The binder covers a patch of Golgi-associated plant pathogenesis-related protein 1 made largely of loops, with strands and helices contributing the rest. This surface mixes hydrophobic side chains, charged groups and exposed backbone. The binder is a 71-residue minibinder that meets it with an N-terminal loop and two helices.

Target sequence: MGKSASKQFHNEVLKAHNEYRQKHGVPPLKLCKNLNREAQQYSEALASTRILKHSPESSRGQCGENLAWASYDQTGKEVADRWYSEIKNYNFQQPGFTSGTGHFTAMVWKNTKKMGVGKASASDGSSFVVARYFPAGNVVNEGFFEENVLPPKK

Starting binder: QEPKYDGAAPTNPKEHAEMLHHLIKSLKKQGDTFESLSEERQAQAREFYDTLKNDLGVEPDDLILSFLGLQ

Structure prediction before any mutation:
């Protein structure tokens, strides 16, 4: 991805995240140059194998990580909207980690401060998007979801 | 008490299935079979199948099973 296109992509993803975070009353994220670089490198690794798989560092909680795949080139807005759409599955009356909600909760995690994002295309025209978050969200210890995943404002 | 990051790497099982399906179609258009793939690539495909079925609980479809020689 070229420098001008990647800057536009980064800003588009950040803008979408921060619009959603504002709806939930949590502070905006800032782009982190190191997280952008790491996310871009990992997206290129995914595109080379064409297998969607989380990184070891995300599995160990060193960062949060959202992944997206499509058979075509994806915009930052559509990727963010797809991740956020998991809100329909989230029960705010019973906060916690449940299947099919983790992309949404990662996006709006109150205590996450920074994000980075990268995108790579595979030879078959598909695209892989990696977002990384720091500090990592989706901490399953008691009380963390309640504190960090706030309901949307009226 | 130590933080538990069980959800730090969320998954969408349908997305994983669609991606594998698309990959298999792409490989078949190039004239590849499972046997024509490198050993490393074969191992990756098997690992992904195991992840999809055993960890994500999605039954692989006929295209996936046929390509892997499991049907």
């Amino acid at each position: 991805m070229g420098k001008s296109a990647s800057k536009q992509f980064h800003n588009e993803v950040l803008k979408a995240h921060n619009e959603y975070r504002q709806k939930h009353g949590v502070p905006p994220l800032k782009l982190c140059k190191n997280l952008n670089r790491e996310a871009q490198q990992y997206s290129e690794a995914l595109a080379s194998t064409r297998i969607l798989k989380h990184s070891p560092e995300s599995s160990r909680g060193q960062c949060g990580e959202n992944l997206a795949w499509a058979s075509y080139d994806q915009t930052g807005k559509e990727v963010a909207d797809r991740w956020y759409s998991e809100i329909k599955n989230y029960n705010f009356q019973q906060p916690g980690f449940t299947s099919g909600t983790g992309h949404f909760t990662a996006m709006v995690w109150k205590n996450t401060k920074k994000m980075g994002v990268g995108k790579a295309s595979a030879s078959d025209g598909s695209s892989f998007v990696v977002a990384r978050y720091f500090p990592a969200g989706n901490v399953v210890n008691e009380g963390f979801f309640e504190e960090n995943v706030l309901p949307p404002k009226k | 008490q130590e933080p538990k990051y069980d959800g730090a790497a969320p998954t969408n099982p349908k997305e994983h299935a669609e991606m594998l399906h698309h990959l298999i179609k792409s490989l078949k258009k190039q004239g590849d079979t499972f046997e024509s793939l490198s050993e490393e690539r074969q191992a990756q495909a098997r690992e992904f199948y195991d992840t999809l079925k055993n960890d994500l609980g999605v039954e692989p479809d006929d295209l996936i099973l046929s390509f892997l020689g499991l049907q």

All structures and binding effects here are computed, not measured, and may be mistaken. Each design makes changes to the reference, meaning the best binder so far, and these are carried forward only if the design ranks above it.

Binder D6 rests against target V140, and binder T11 grazes target H54 and H103. Is the D6P, T11I design worse at binding than the starting reference? Yes, it is predicted to be far worse. No reliable pose emerges, so contacts cannot explain the loss or assign it to either loop change.

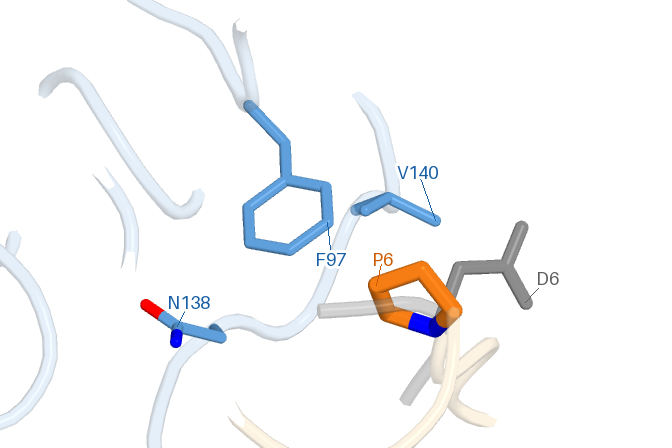
D6P beside target F97, N138 and V140, with the old side chain in gray, the new one in orange and target residues in blue. The close-ups each come from a single predicted structure, whose polar contacts are dashed; the description keeps to bonds found in a majority of the models.

In the binder's first helix, H16 touches target L52 and hydrogen bonds to its backbone; in the second, F48 leans on target I51. What's the binding verdict on H16M with F48M? Unfavorable: much weaker predicted binding. M48 still meets target I51, but M16 has no lasting contact, the pose shifts, and the binder loop loses hydrogen bonds to target E65 and N138. Methionine cannot replace histidine's hydrogen bond, which may contribute.

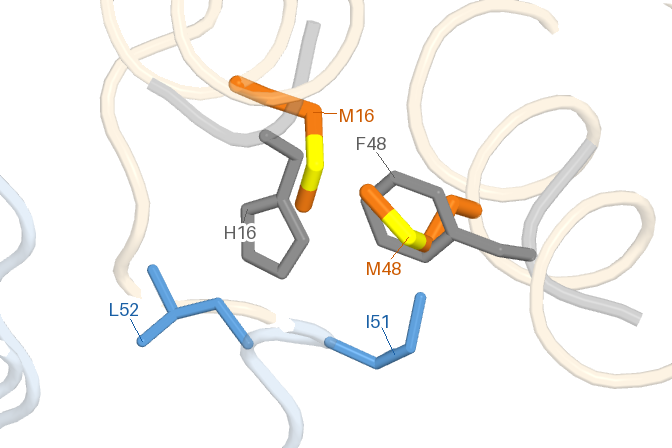
F48M and H16M beside target I51 and L52.

Binder E2 makes a backbone hydrogen bond to target N141, while binder E18 brushes target W69. Does E2F with E18R improve affinity? No, predicted affinity drops sharply. The pair removes two negative charges and adds a positive one, but without a dependable pose the cause stays open.

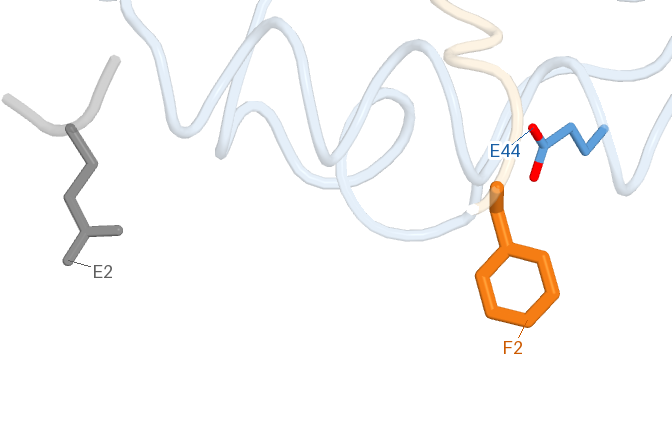
E2F near target E44, with the variant laid onto the earlier design's pose.

Binder D6 touches target V140, whereas A45, in the binder's second helix, has no steady partner. Is complex formation favored or disfavored by D6P with A45I? Strongly favored in the prediction, and this becomes the reference. P6 reaches target F97 as well as V140, I45 makes no steady contact, and hydrogen bonds from binder G7, A8 and H16 disappear. Proline may suit this hydrophobic spot, but D6P also appeared in a far worse design, so it cannot take sole credit.

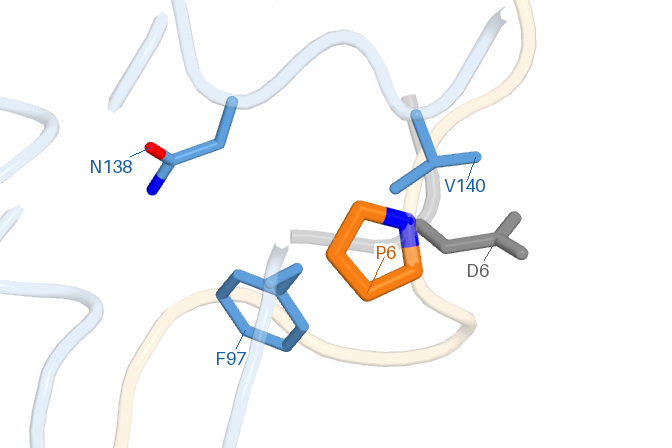
D6P with target F97, N138 and V140.

Binder P6 now sits against target F97 and V140. Is the P6L design worse at binding than the reference? Yes, far worse, as modelled. L6 keeps both partners and adds packing and a backbone hydrogen bond with target N138, yet binder A9 and P10 lose contacts with target H54. The side chain here may influence how the rest of the loop lies.

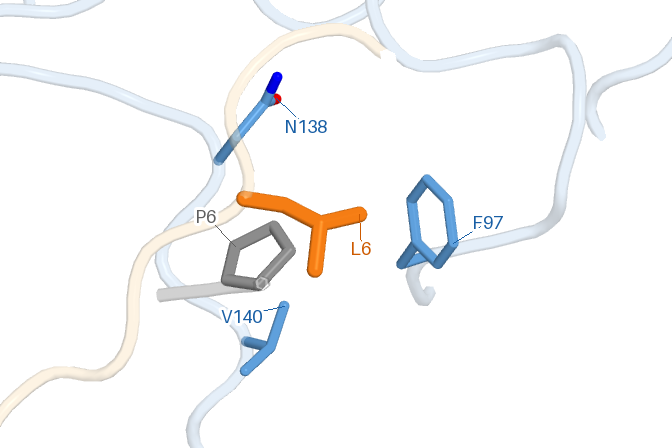
P6L against target F97, N138 and V140.

Binder K4 hydrogen bonds through its backbone to target V140 and N141, and binder A9 touches target H54. What's the verdict on K4L with A9S? Unfavorable: computed binding is much weaker. L4 preserves the lysine's contacts, but S9 only skims target H54, and binder P10 loses its hold on target H54 and H103. The trouble may lie around position 9, though neither change is isolated.

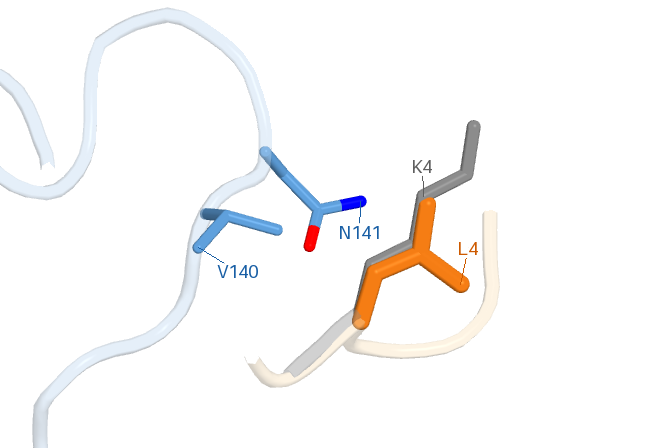
K4L beside target V140 and N141.

Binder A8 grazes target F97, next to binder A9 on target H54. Could you tell me whether A8W with A9S improves affinity? No, predicted affinity drops. W8 makes only glancing contact with target H54 and F97, and binder S9 and P10 loosen as before. That repetition casts suspicion on the shared serine without proving it responsible.

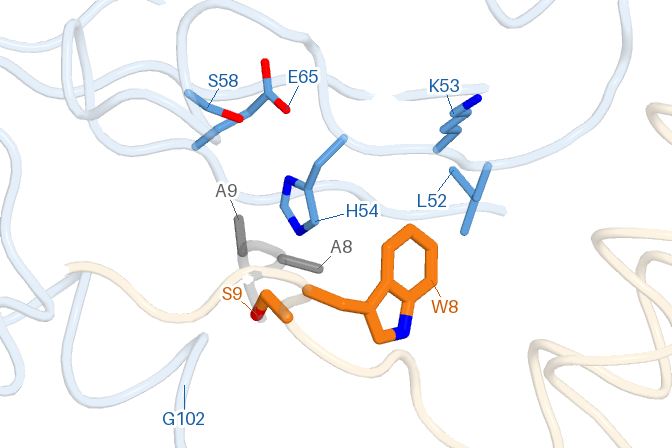
A8W and A9S among target L52, K53, H54, S58, E65 and G102.

Binder F48 lies against target I51 and L52. Is complex formation favored or disfavored by F48Y? Neither; the prediction is about the same, and F48 stays. Y48 retains only target I51, suggesting that the ring's contact with target L52 matters little.

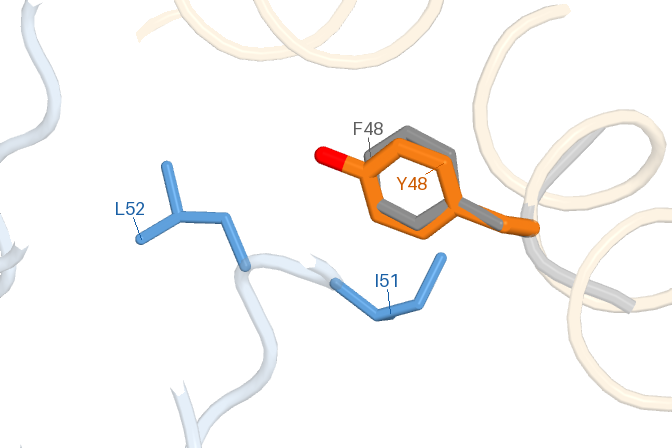
F48Y beside target I51 and L52.

In the first helix, binder E15 touches target L52, A68 and W69 and hydrogen bonds to the W69 backbone, while binder L23 meets target R50. Is the E15M, L23H design worse at binding? Yes, far worse by prediction. H23 gains a hydrogen bond to target R50, but M15 keeps only packing with target L52 and W69, and the binder loop loses contacts with target H54 and G102. The missing glutamate hydrogen bond is one plausible cost.

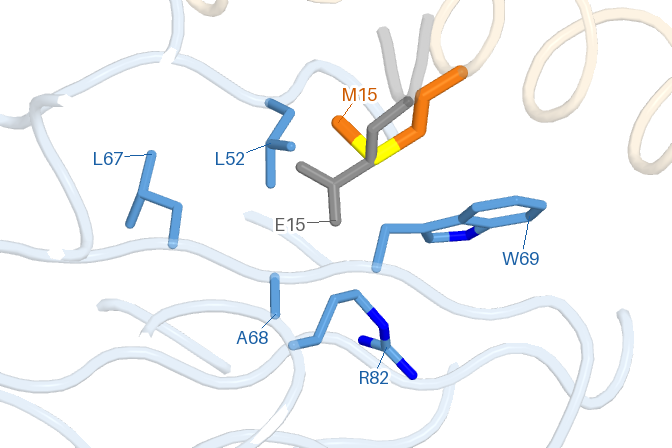
E15M among target L52, L67, A68, W69 and R82.

Binder F48 still covers target I51 and L52. What's the binding verdict on F48A? Favorable: stronger predicted binding, making this the reference. A48 hardly reaches target I51, but binder L23 now does, and binder E47 settles against target K53. In the binder loop, A8 gains contact with target H54 as A9 and P10 lose it. Removing the ring may let the helices seat more comfortably.

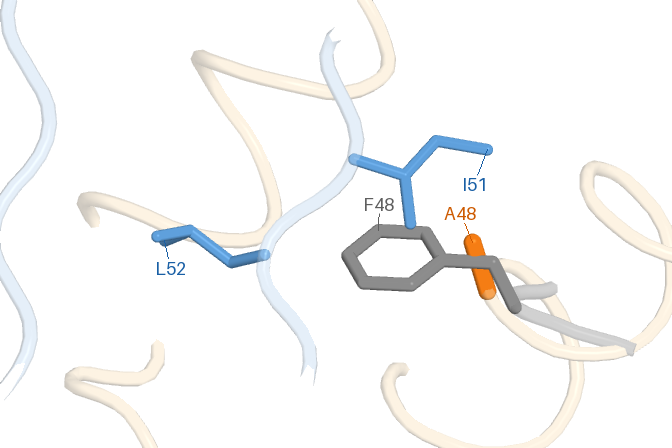
F48A beside target I51 and L52.

Binder H22, in the first helix, touches target W69 and D124 and hydrogen bonds to the latter. Does H22M improve affinity? No, computed affinity is steady, so H22 remains. M22 lies against target W69, S71 and D124, and this broader packing may offset the lost hydrogen bond.

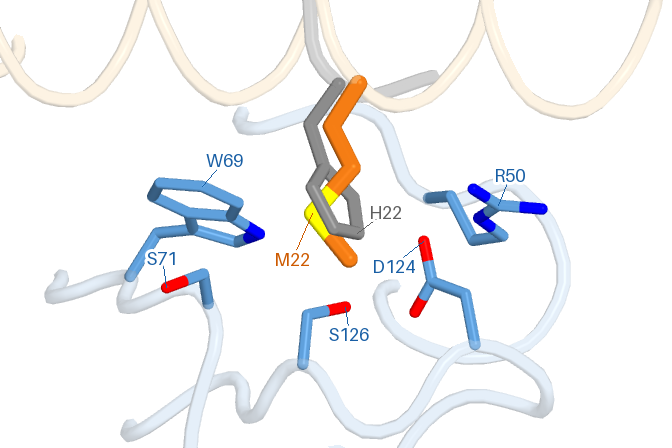
H22M among target R50, W69, S71, D124 and S126.

Binder M19 nestles among target R50, I51, L52 and W69, while binder I45 just brushes target I51. Is complex formation favored or disfavored by M19I with I45F? Strongly disfavored, as modelled. I19 touches target L52, W69 and F128 but gives up R50 and I51, and F45 remains peripheral. Isoleucine branches close to the backbone and may fit this pocket poorly, although F45 could share the blame.

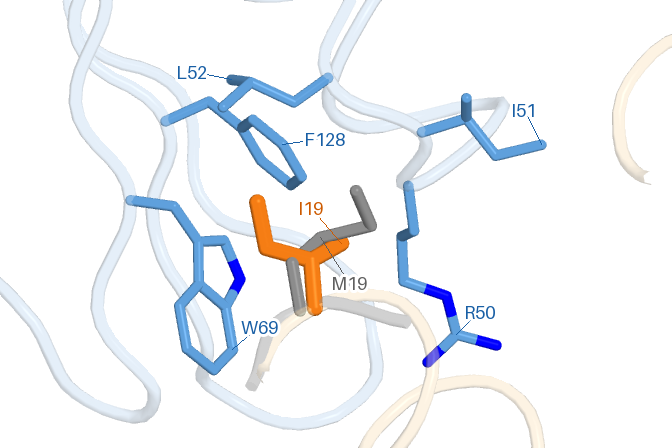
M19I among target R50, I51, L52, W69 and F128.

Binder P6 rests on target F97 and V140. Is the P6Y design worse at binding than the reference? No, they are predicted to be comparable, and proline stays. Y6 moves to target G61, A136 and V139, while binder E2 loses its hydrogen bond to target N141. Tyrosine seems to find an alternative seat that leucine did not.

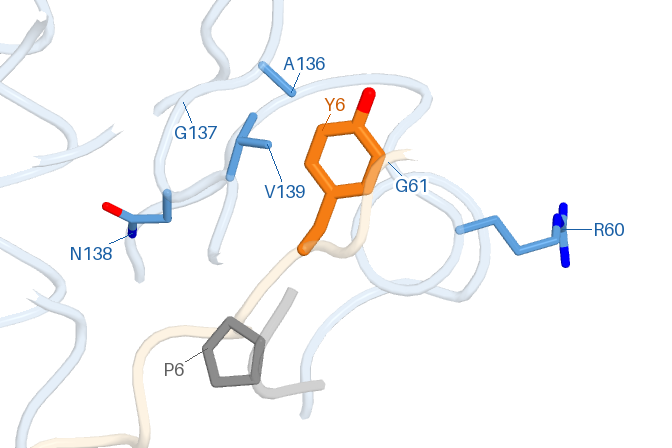
P6Y near target G61, A136 and V139, with the old binder laid onto the new pose.

Binder M19 contacts target R50, I51, L52 and W69, and binder R41 hydrogen bonds to the target T49 backbone, close to the like charge of target R50. What's the verdict on M19E with R41E? Unfavorable: much weaker predicted binding, with no trustworthy pose. Burying a carboxylate among hydrophobic groups is probably costly, and losing arginine's hydrogen bond may offset any relief of repulsion.

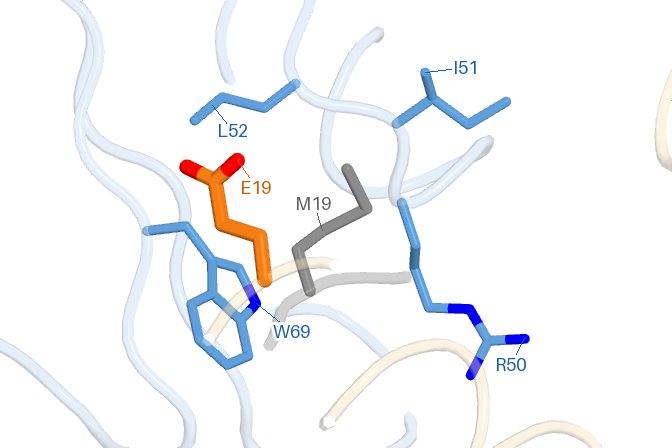
M19E with target R50, I51, L52 and W69.

Binder Y5 lies on target G61, A136 and V139, and binder T11 on target L52. Could you tell me whether Y5K with T11I improves affinity? No, expected affinity holds level, and neither change is kept. K5 takes over binder K4's backbone hydrogen bonds to target V140 and N141, while I11 spreads across target L52, K53, H54 and L67. The loop apparently slips by one residue and preserves its backbone pairing.

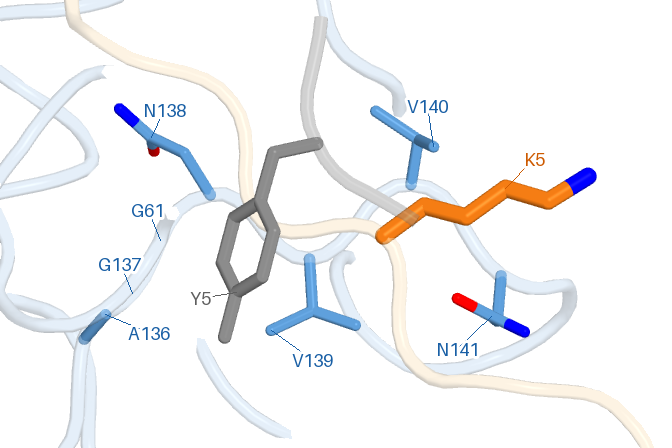
Y5K near target G61 and the stretch from A136 to N141.

Binder K4 pairs through its backbone with target V140 and N141, and binder H22 engages target W69 and D124. Is complex formation favored or disfavored by K4L with H22S? Neither, by prediction, so the reference stands. L4 turns to target V139 and F144, binder Y5 inherits the backbone bonds, and S22 touches only target W69. Again the loop seems able to slide, and the hydrogen bond to target D124 looks dispensable.

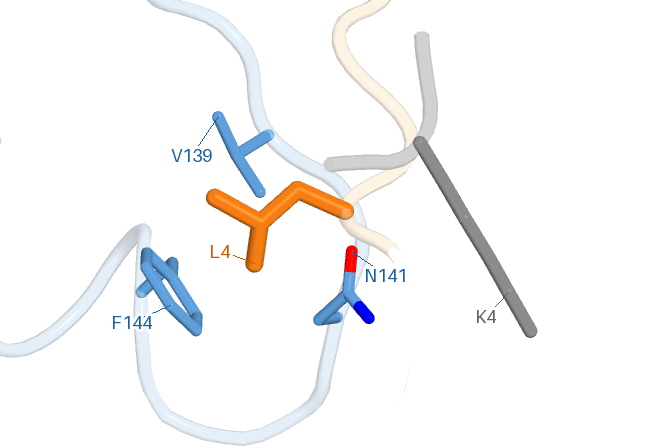
K4L near target V139, N141 and F144, with the old binder laid onto the new pose.

Binder P10 touches target F97, and binder T11 touches target L52. Is the P10N, T11I design worse at binding than the reference? No, it is predicted to be better, and it becomes the reference. N10 lies against target F97 and G102, hydrogen bonds to the target H103 backbone, and uses its own backbone to bond with target H54. I11 meets target L52 and H54. Asparagine's side-chain amide offers a hydrogen bond that proline cannot, which may anchor the loop.

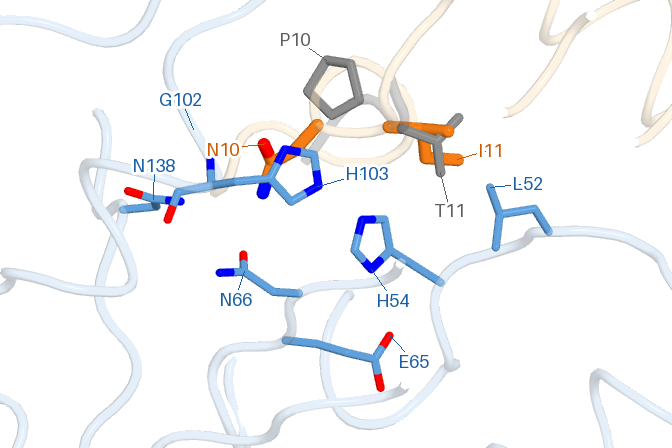
P10N and T11I near target L52, H54, G102 and H103.

Binder I11 now rests on target L52 and H54. What's the binding verdict on I11T? Indifferent: no real difference is predicted, and I11 stays. T11 only grazes target H54 and H103, while binder E15 gains packing with target A68 and W69. Since restoring threonine costs little, the preceding gain probably comes mainly from N10.

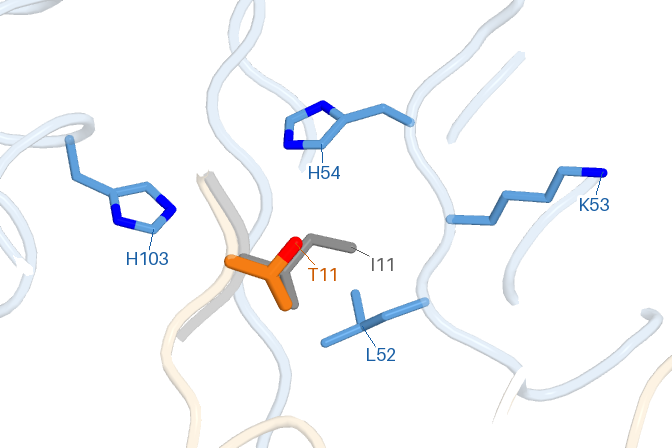
I11T beside target L52, K53, H54 and H103.

Binder M19 sits among target R50, I51, L52 and W69, and binder L23 shares the first two. Does M19L with L23T improve affinity? No, modelled affinity is steady, and the reference is unchanged. L19 keeps the methionine's partners and adds target F128. T23 hydrogen bonds to the target R50 backbone, while binder S26 loses its bond to that residue. Leucine appears to span the pocket in a way isoleucine did not.

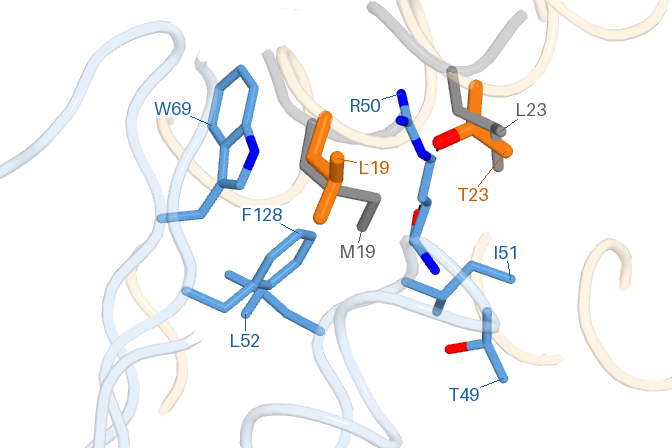
M19L and L23T among target T49, R50, I51, L52, W69 and F128.

The best design overall carries D6P, P10N, T11I, A45I and F48A. It is predicted to bind far better than the start, with a confidently modelled interface.

Its sequence is: QEPKYPGAANINPKEHAEMLHHLIKSLKKQGDTFESLSEERQAQIREAYDTLKNDLGVEPDDLILSFLGLQ

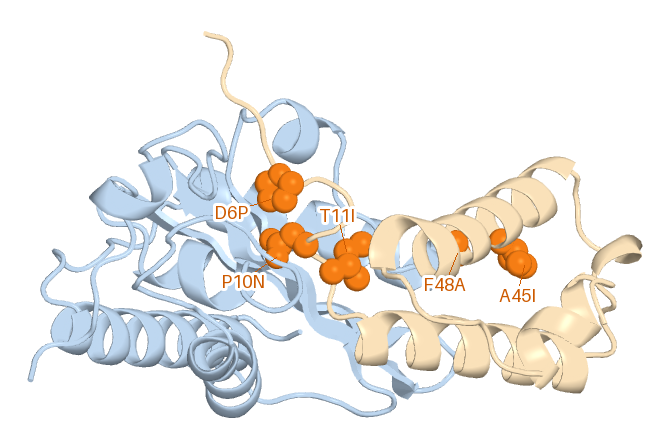
The whole final complex, with the target in pale blue, the binder in pale orange and side chains that differ from the start as orange spheres.

For this target, the predictions favor a hydrophobic side chain at binder position 19, methionine or leucine, that reaches across target R50, I51, L52 and W69. Nearby, they support keeping binder E15, which bonds to the target W69 backbone and forms a salt bridge with target R82. Binder position 22 is tolerant, and at binder position 48 a small alanine does better than an aromatic ring.

Along the binder loop, the predictions favor backbone pairing with target V140 and N141, proline at position 6 (introduced together with I45) or tyrosine as an equal, and asparagine at position 10 to hydrogen bond with target H54 and H103. Beside that asparagine, either isoleucine or threonine serves at position 11. The clearest thing to avoid in the binder is leucine at position 6. Serine at 9, methionine at 15 or 16, and isoleucine or glutamate at 19 also accompany weaker predicted binding, though each is seen only alongside another change.